# Mutating an antibody Fv against a PadR family regulator

The target was a PadR family DNA-binding transcriptional regulator from Bacteroidota.

Target sequence: MYSKELLKGTLSVIVLNILAENGRMYGYEIFQKVKELSDGKILLKDGSLYPALQKMKKEGLLTCEEVYIGKRIRKYYLLTKKGKEEKVHYLEELQDFIATISKVINPQLKIS

Starting Fv: VH: QITLKESGPTLVKPTQTLTLTCTVSGFSVSSATIHWIRQPPGKALEWLGVIEPGGEKFYNAAFMSRLTITKDNSKNQVVLTMNNMDPVDTATYYCARELDSDLAFDYWGQGTLVTVSS VL: DIQMTQSPSSLSASVGDRVTITCKASQDVYKLLAWYQQKPGKAPKLLIYDASKRHTGVPDRFSGSGYGTDFTFTISSLQPEDIATYFCQQLRKAPFTFGQGTKLEIK

Here is the predicted structure of the unmutated complex.
Amino acid sequence: MYSKELLKGTLSVIVLNILAENGRMYGYEIFQKVKELSDGKILLKDGSLYPALQKMKKEGLLTCEEVYIGKRIRKYYLLTKKGKEEKVHYLEELQDFIATISKVINPQLKIS
Amino acid sequence: QITLKESGPTLVKPTQTLTLTCTVSGFSVSSATIHWIRQPPGKALEWLGVIEPGGEKFYNAAFMSRLTITKDNSKNQVVLTMNNMDPVDTATYYCARELDSDLAFDYWGQGTLVTVSS
Amino acid sequence: DIQMTQSPSSLSASVGDRVTITCKASQDVYKLLAWYQQKPGKAPKLLIYDASKRHTGVPDRFSGSGYGTDFTFTISSLQPEDIATYFCQQLRKAPFTFGQGTKLEIK
């Protein structure tokens, strides 16, 4: 299990990648897919997932479709055109950040 | 591969309780959304209710007072219980799986005709 | 509840004909609309979802279009095996209501 602080830095890239590969998903489906792909090591619970989704919506990276089941609303999230285009840049930035941090933490570590 | 099958009584007397079991194969009810739908003879399909992967359920208000949907993840089954049956409830009853990440019912059971008569 | 109204209620056409069925929702359902085929004594089969997307294995002659309240389902060249009843369904708001159906027959 990773700390909440460590995961905050990667949530947008994770969500972008998941939605790009799977299309429209609601929060439970996003949670389950990340859990599966990480072999249970990444658990995006309500307290971290939904704030990230709202931020990304505000930034124009994703949009929301609402399905009403009685008084309950199921919110489906999907990438906007901007979100699809920005995924590549966000992934590249994260990869560079990981490589840079690895050098800072362990200068003997060689990353190619 | 992916199958759903409804089982239960085909004849029920008025006022009795109907219990139908949807047994699925090729996927797990723990990760699927399952709907119940019925079709009276010669009439339109009527949506009855839904049970979601986490166990949350919602019923059509027209049936809400008499309808219960439950599931048993270990048996890979979803159960419909409908109280106080009436001859107007005569219909073919279906369970169906909701399409992943999209909205629609991609796989249906074959259906079971339930006749309510004295 | 959102009411779904199909037109026509029944339709006769010849093999090779273009067939068009319409569905009207009483409220905006965006593109959250599916089309199903039901043959006598069988369960419905999903053909189209999200108004225009064909489900896996559905022949190209089946198509759908529309947004909001007015939707169209088309069979570009009718085949003998297409004899069935066709239903639309809205998926925006529970109860997820169906159209009353269009019975398609061969002349």

All structures and outcomes described here were predicted by computer models, and none was measured in an experiment.

## CDR-H2, CDR-H3 and CDR-L1

Step 1 combined E52W and D100S in the heavy chain (HC; the light chain is LC, and each is numbered sequentially). Predicted affinity fell relative to the parent, meaning the best design so far. HC Glu52 in CDR-H2 had formed salt bridges with target Arg72 and Arg74, while HC Asp100 in CDR-H3 only grazed target Glu29. The mutant could not be placed reliably on the target, so its contacts were unknown.

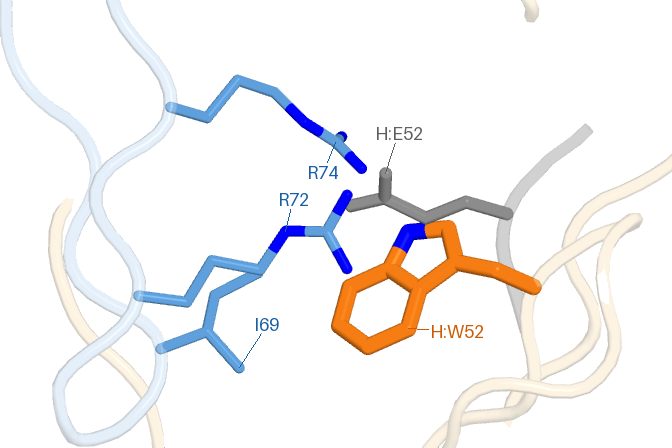
HC E52W, with the old side chain in gray, the new one in orange, and target Ile69, Arg72 and Arg74 in blue. Only one of the repeated predictions is pictured each time, with dashes for its possible hydrogen bonds; only those that persist from model to model count as bonds in the text.

Step 2 made HC E52W alone, and it came out behind in the prediction. Again no dependable complex emerged. Removing the carboxylate that paired with two target arginines probably cost more than tryptophan could repay in this parent.

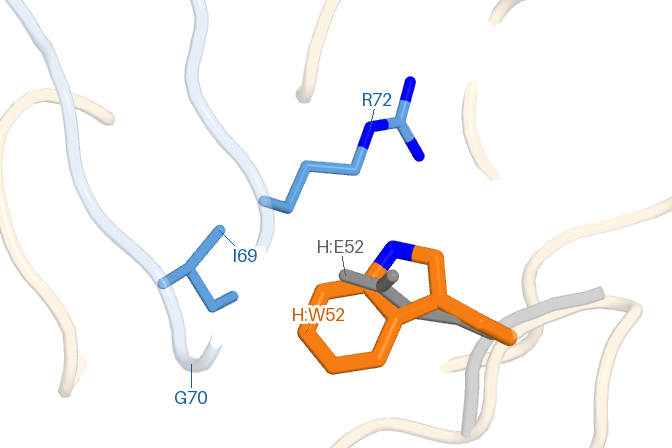
HC E52W near target Ile69, Gly70 and Arg72, with the old binder laid onto the new pose.

In step 3, HC S101P was predicted to diminish binding. The backbone of HC Ser101 had hydrogen-bonded to target Arg24 and Glu29, and its hydroxyl to the Arg24 backbone. Proline lacks both an amide hydrogen and a hydroxyl and restricts loop shape, which may explain why the binding mode became uncertain.

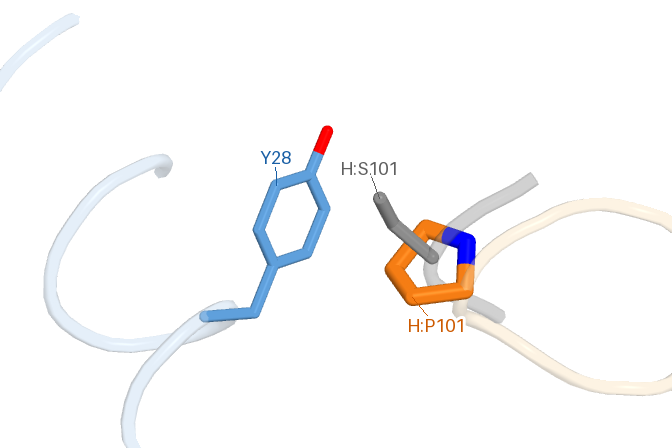
HC S101P and target Tyr28, with the old binder superimposed on the new pose.

Step 4 paired HC E52W with LC Y30R, and predicted affinity rose sharply. In CDR-L1, LC Tyr30 had made no lasting contact, whereas arginine formed a salt bridge with Glu65 on a target strand. HC Trp52 lay against target Tyr26, Ile69 and Arg74, and HC Glu56 replaced HC Glu98 as the charged partner of Arg74, among other shifts. Since only Y30R separated this variant from step 2, the new salt bridge plausibly anchored a pose in which the tryptophan could fit. Both mutations were carried forward.

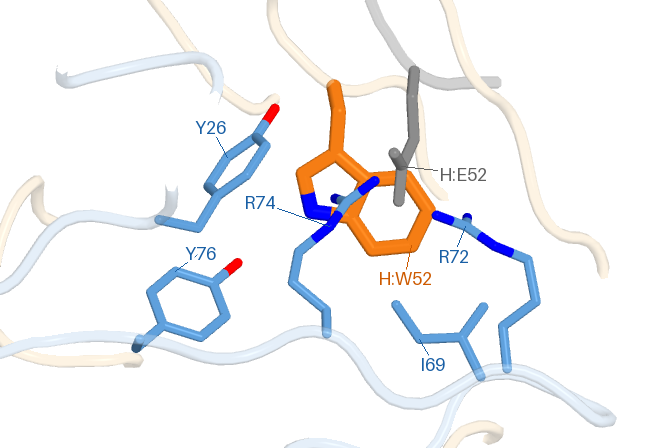
HC E52W among target Tyr26, Ile69, Arg72, Arg74 and Tyr76.

HC D102E, in step 5, was expected to enhance affinity and became part of the parent. HC Asp102 had hydrogen-bonded through its backbone to target Arg24, which the longer glutamate hardly touched. LC Phe96 gained a contact with target Ile69, but these changes did not clearly explain the improvement.

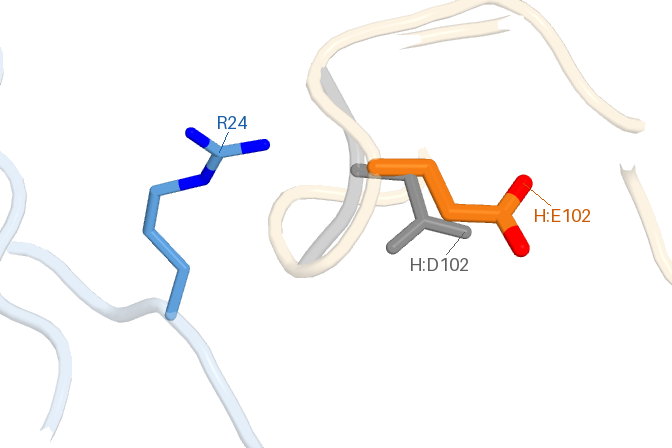
HC D102E beside target Arg24.

Step 6 introduced HC P53I and D100Q, leaving predicted affinity about level and the parent unchanged. Isoleucine kept the proline's contact with target Tyr28 and also reached its helix neighbor Glu29. Glutamine removed the negative charge that HC Asp100 held near target Glu29, but gave up a backbone hydrogen bond to target Arg24 and packing against Tyr76. Gains and losses may have canceled.

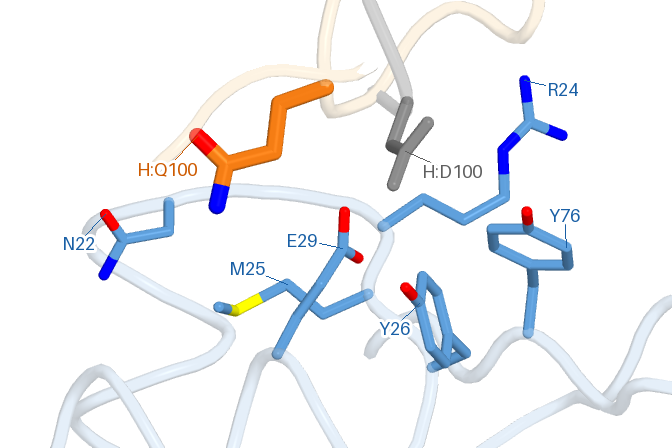
HC D100Q with target Arg24, Tyr26, Glu29 and Tyr76.

With HC W52Q in step 7, predicted affinity fell steeply. The tryptophan had rested on target Tyr26, Ile69 and Arg74, and the glutamine variant had no trustworthy pose. A flexible polar side chain apparently could not replace that broad aromatic surface.

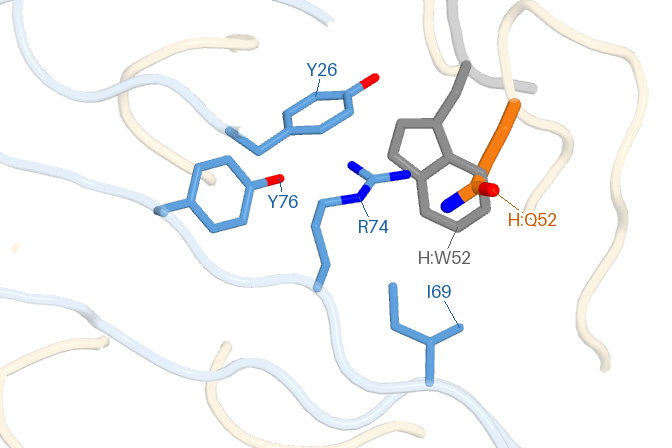
HC W52Q with target Tyr26, Ile69, Arg74 and Tyr76.

## Around target Glu65 and Glu36

Step 8 combined LC R30P and K31E, which came out far behind in the prediction. Proline lost the salt bridge to target Glu65, and LC Leu32 lost its contact there too. LC Lys31 had sat near the like charge of target Arg24, but glutamate brought its own like charge close to Glu65. A poorer charge match with this acidic spot was the likely cause, though neither mutation was tested alone.

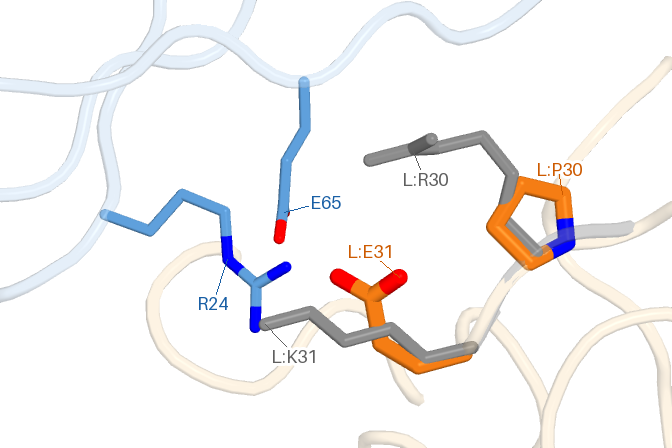
LC R30P and K31E with target Arg24 and Glu65.

In step 9, HC S31K made little difference to predicted binding and was not kept. The CDR-H1 serine had no consistent target contact, while lysine formed a salt bridge with target Glu36. Such pairs can yield little net benefit, because both charges must give up favorable interactions with water.

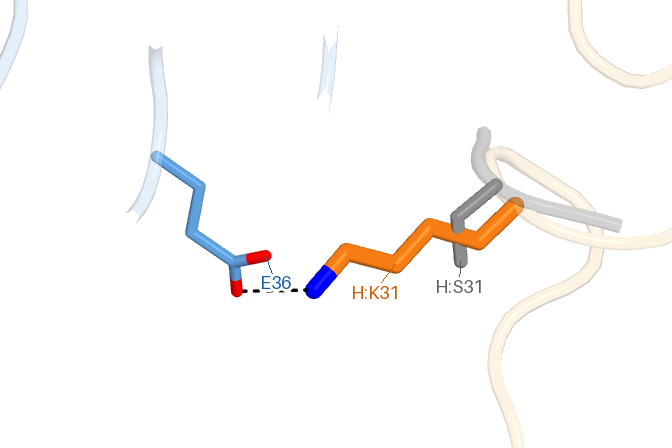
HC S31K beside target Glu36.

Step 10, LC L32F with D50E, was expected to reduce affinity greatly. Phenylalanine touched target Glu65 as leucine had. In CDR-L2, LC Glu50 preserved the aspartate's salt bridge to target Arg24 but also came near the negative Glu65, whose salt bridge switched from LC Arg30 to LC Lys31. Added bulk, charge repulsion or both may have disturbed this patch.

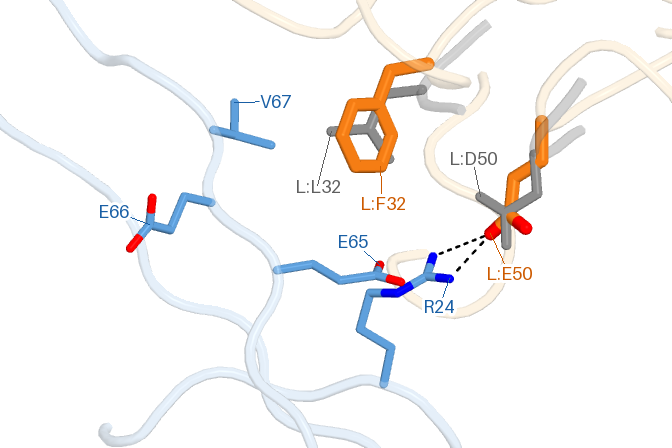
LC L32F and D50E with target Arg24, Glu65, Glu66 and Val67.

## CDR-H3 at target Arg24, Glu29 and Tyr76

Step 11 made HC D100S, which was predicted to boost binding and gave the next parent. Serine retained the aspartate's backbone hydrogen bond to target Arg24 and its contact with Tyr76, while a hydrogen bond to target Glu29 replaced the close approach of two negative charges. HC Ser101 also gained a backbone-to-backbone bond with Arg24. Relieving the repulsion while preserving the loop's contacts probably explained the gain. In step 1, any such benefit may have been masked by E52W in a design lacking LC Arg30.

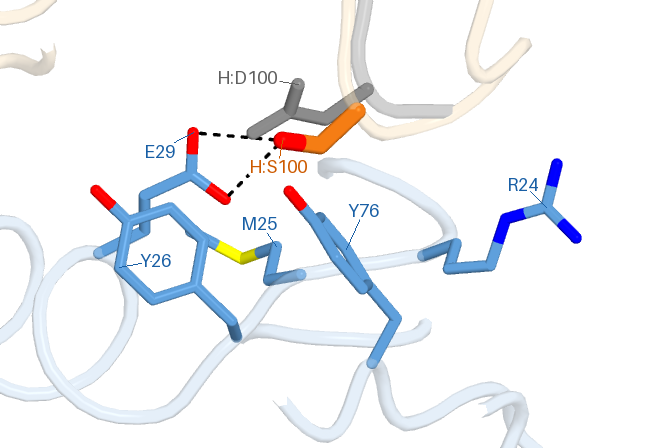
HC D100S with target Arg24, Tyr26, Glu29 and Tyr76.

HC S101H, in step 12, came out even in the prediction and was set aside. Histidine kept the serine's backbone bonds to target Arg24, added a side-chain bond to that residue's backbone, and touched target Gly23. The extra contacts brought no evident advantage.

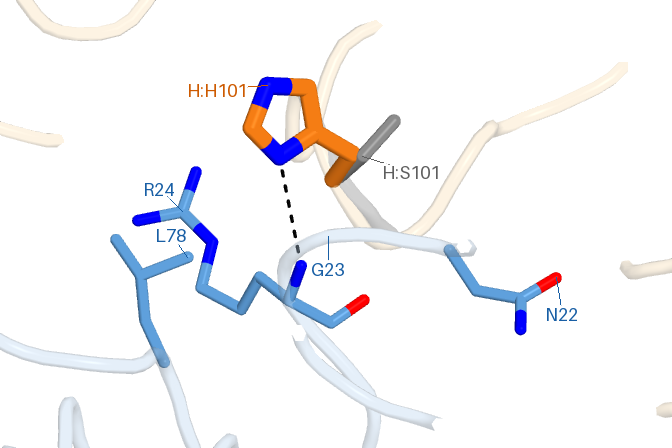
HC S101H near target Asn22, Gly23, Arg24 and Leu78.

Step 13 tried HC S101T, and predicted affinity scarcely moved, so serine stayed. Threonine touched target Gly23 and retained part of the backbone bonding to Arg24. Together with the histidine and proline results, this suggested that the position worked mainly through its backbone.

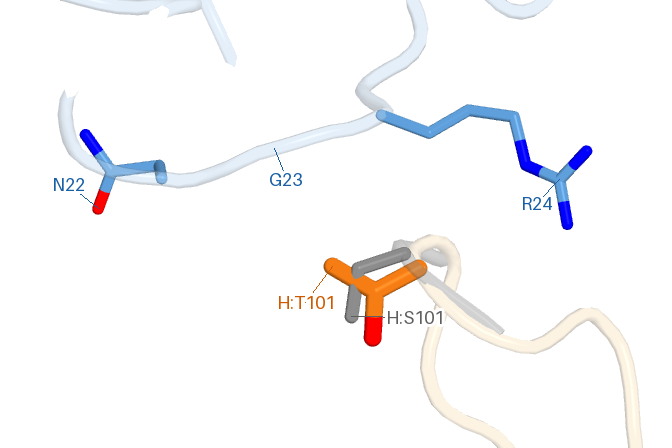
HC S101T near target Asn22, Gly23 and Arg24.

In step 14, HC L103E was predicted to diminish binding severely. Leucine had nestled against target Arg24 and Tyr76, and the mutant could not be modeled in a reliable position. Although glutamate might seem a natural partner for arginine, this site appeared to need nonpolar packing, where a partly buried charge would be costly.

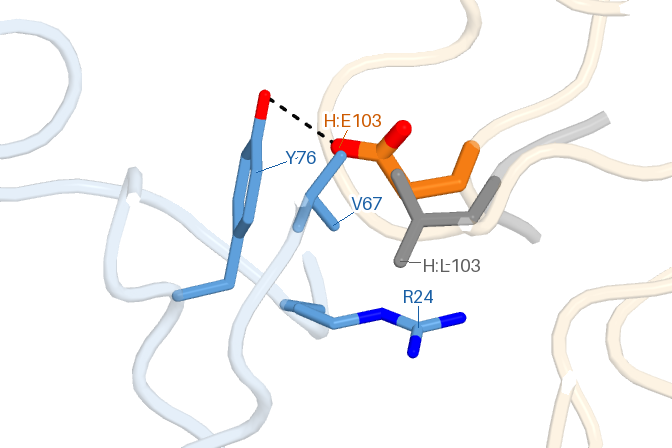
HC L103E with target Arg24, Val67 and Tyr76.

Step 15 introduced HC S100G, and predicted affinity fell. The backbone bond to target Arg24 survived, but the hydrogen bond to Glu29 and the contact with Tyr76 disappeared. Serine therefore seemed to contribute more than the mere absence of charge, and glycine may also have loosened the loop.

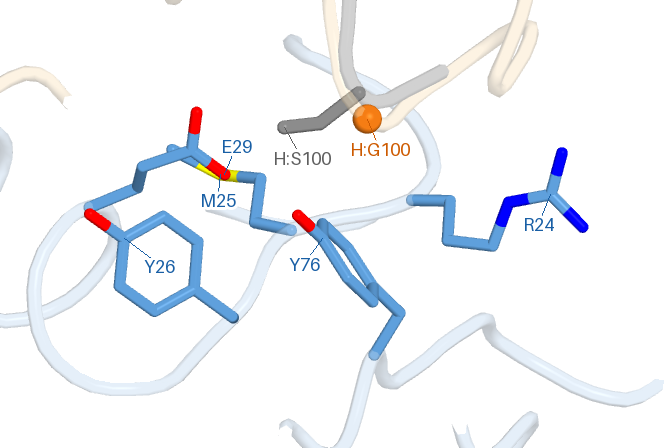
HC S100G with target Arg24, Tyr26, Glu29 and Tyr76.

HC S100F, in step 16, came out far behind in the prediction. Phenylalanine lay against target Glu29 but lost the serine's hydrogen bonds and its contact with target Tyr76. The backbone-to-backbone bond between HC Ser101 and target Arg24 also went, as did a salt bridge from LC Arg92 to target Glu65. The ring was probably too large, displacing parts of both chains.

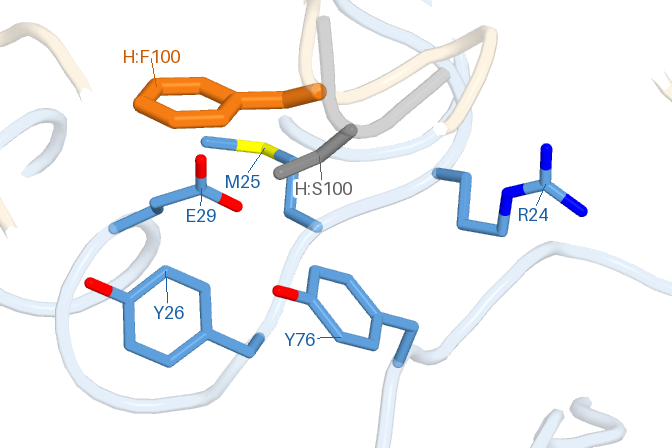
HC S100F with target Arg24, Tyr26, Glu29 and Tyr76.

## CDR-L3 along the target strand

Step 17 made LC A94F, which left predicted affinity essentially unchanged and was not adopted. Phenylalanine preserved the alanine's backbone-to-backbone bond with target Tyr68 and added packing against Val67 and Ile69. As at HC position 101, the main chain seemed to matter more than the side chain.

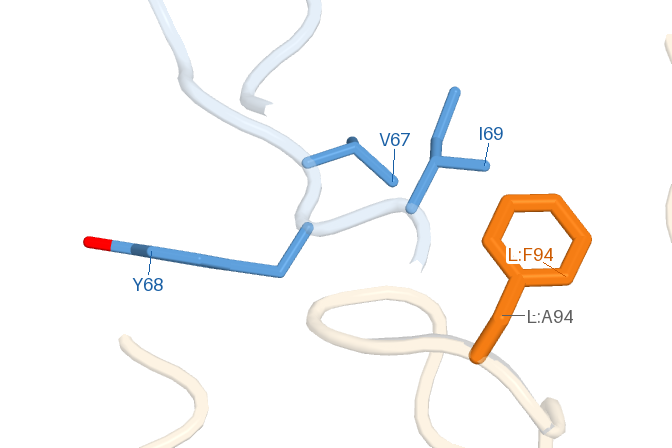
LC A94F beside target Val67, Tyr68 and Ile69.

## The whole interface

The best design was the parent from step 11, carrying HC E52W, D100S and D102E with LC Y30R. It came out far ahead of the starting Fv in the prediction.

Final Fv: VH: QITLKESGPTLVKPTQTLTLTCTVSGFSVSSATIHWIRQPPGKALEWLGVIWPGGEKFYNAAFMSRLTITKDNSKNQVVLTMNNMDPVDTATYYCARELSSELAFDYWGQGTLVTVSS VL: DIQMTQSPSSLSASVGDRVTITCKASQDVRKLLAWYQQKPGKAPKLLIYDASKRHTGVPDRFSGSGYGTDFTFTISSLQPEDIATYFCQQLRKAPFTFGQGTKLEIK

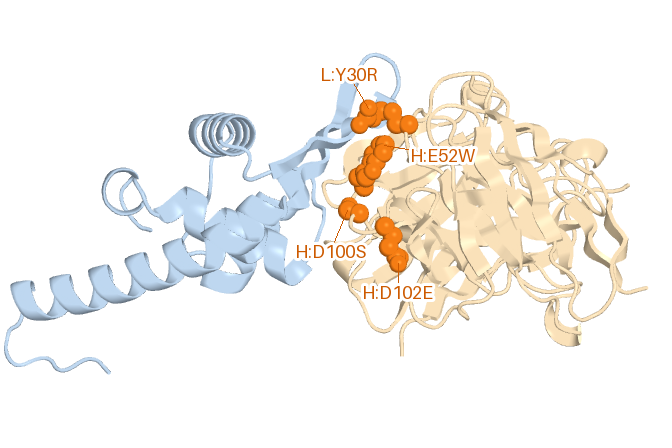
The final complex, with the target in pale blue, the binder in pale orange, and side chains that differ from the start as orange spheres.

Against this target, the predictions favored a large aromatic at HC 52, lying on target Tyr26, Ile69 and Arg74, provided that arginine at LC 30 was there to pair with target Glu65. In CDR-H3 they favored a small, neutral hydrogen-bonding residue at HC 100, glutamate over aspartate at HC 102, and nonpolar leucine at HC 103. Salt bridges from HC Glu56 to target Arg72 and Arg74, LC Asp50 to target Arg24, and LC Arg92 to target Glu65 supported the modeled interface. So did backbone bonds from HC 101 to target Arg24 and from LC 94 to target Tyr68, where larger side chains added little.

The predictions argued against proline at HC 101, glycine or a bulky ring at HC 100, a negative charge at HC 103, and combinations that broke the LC Arg30 salt bridge while bringing an acid near target Glu65.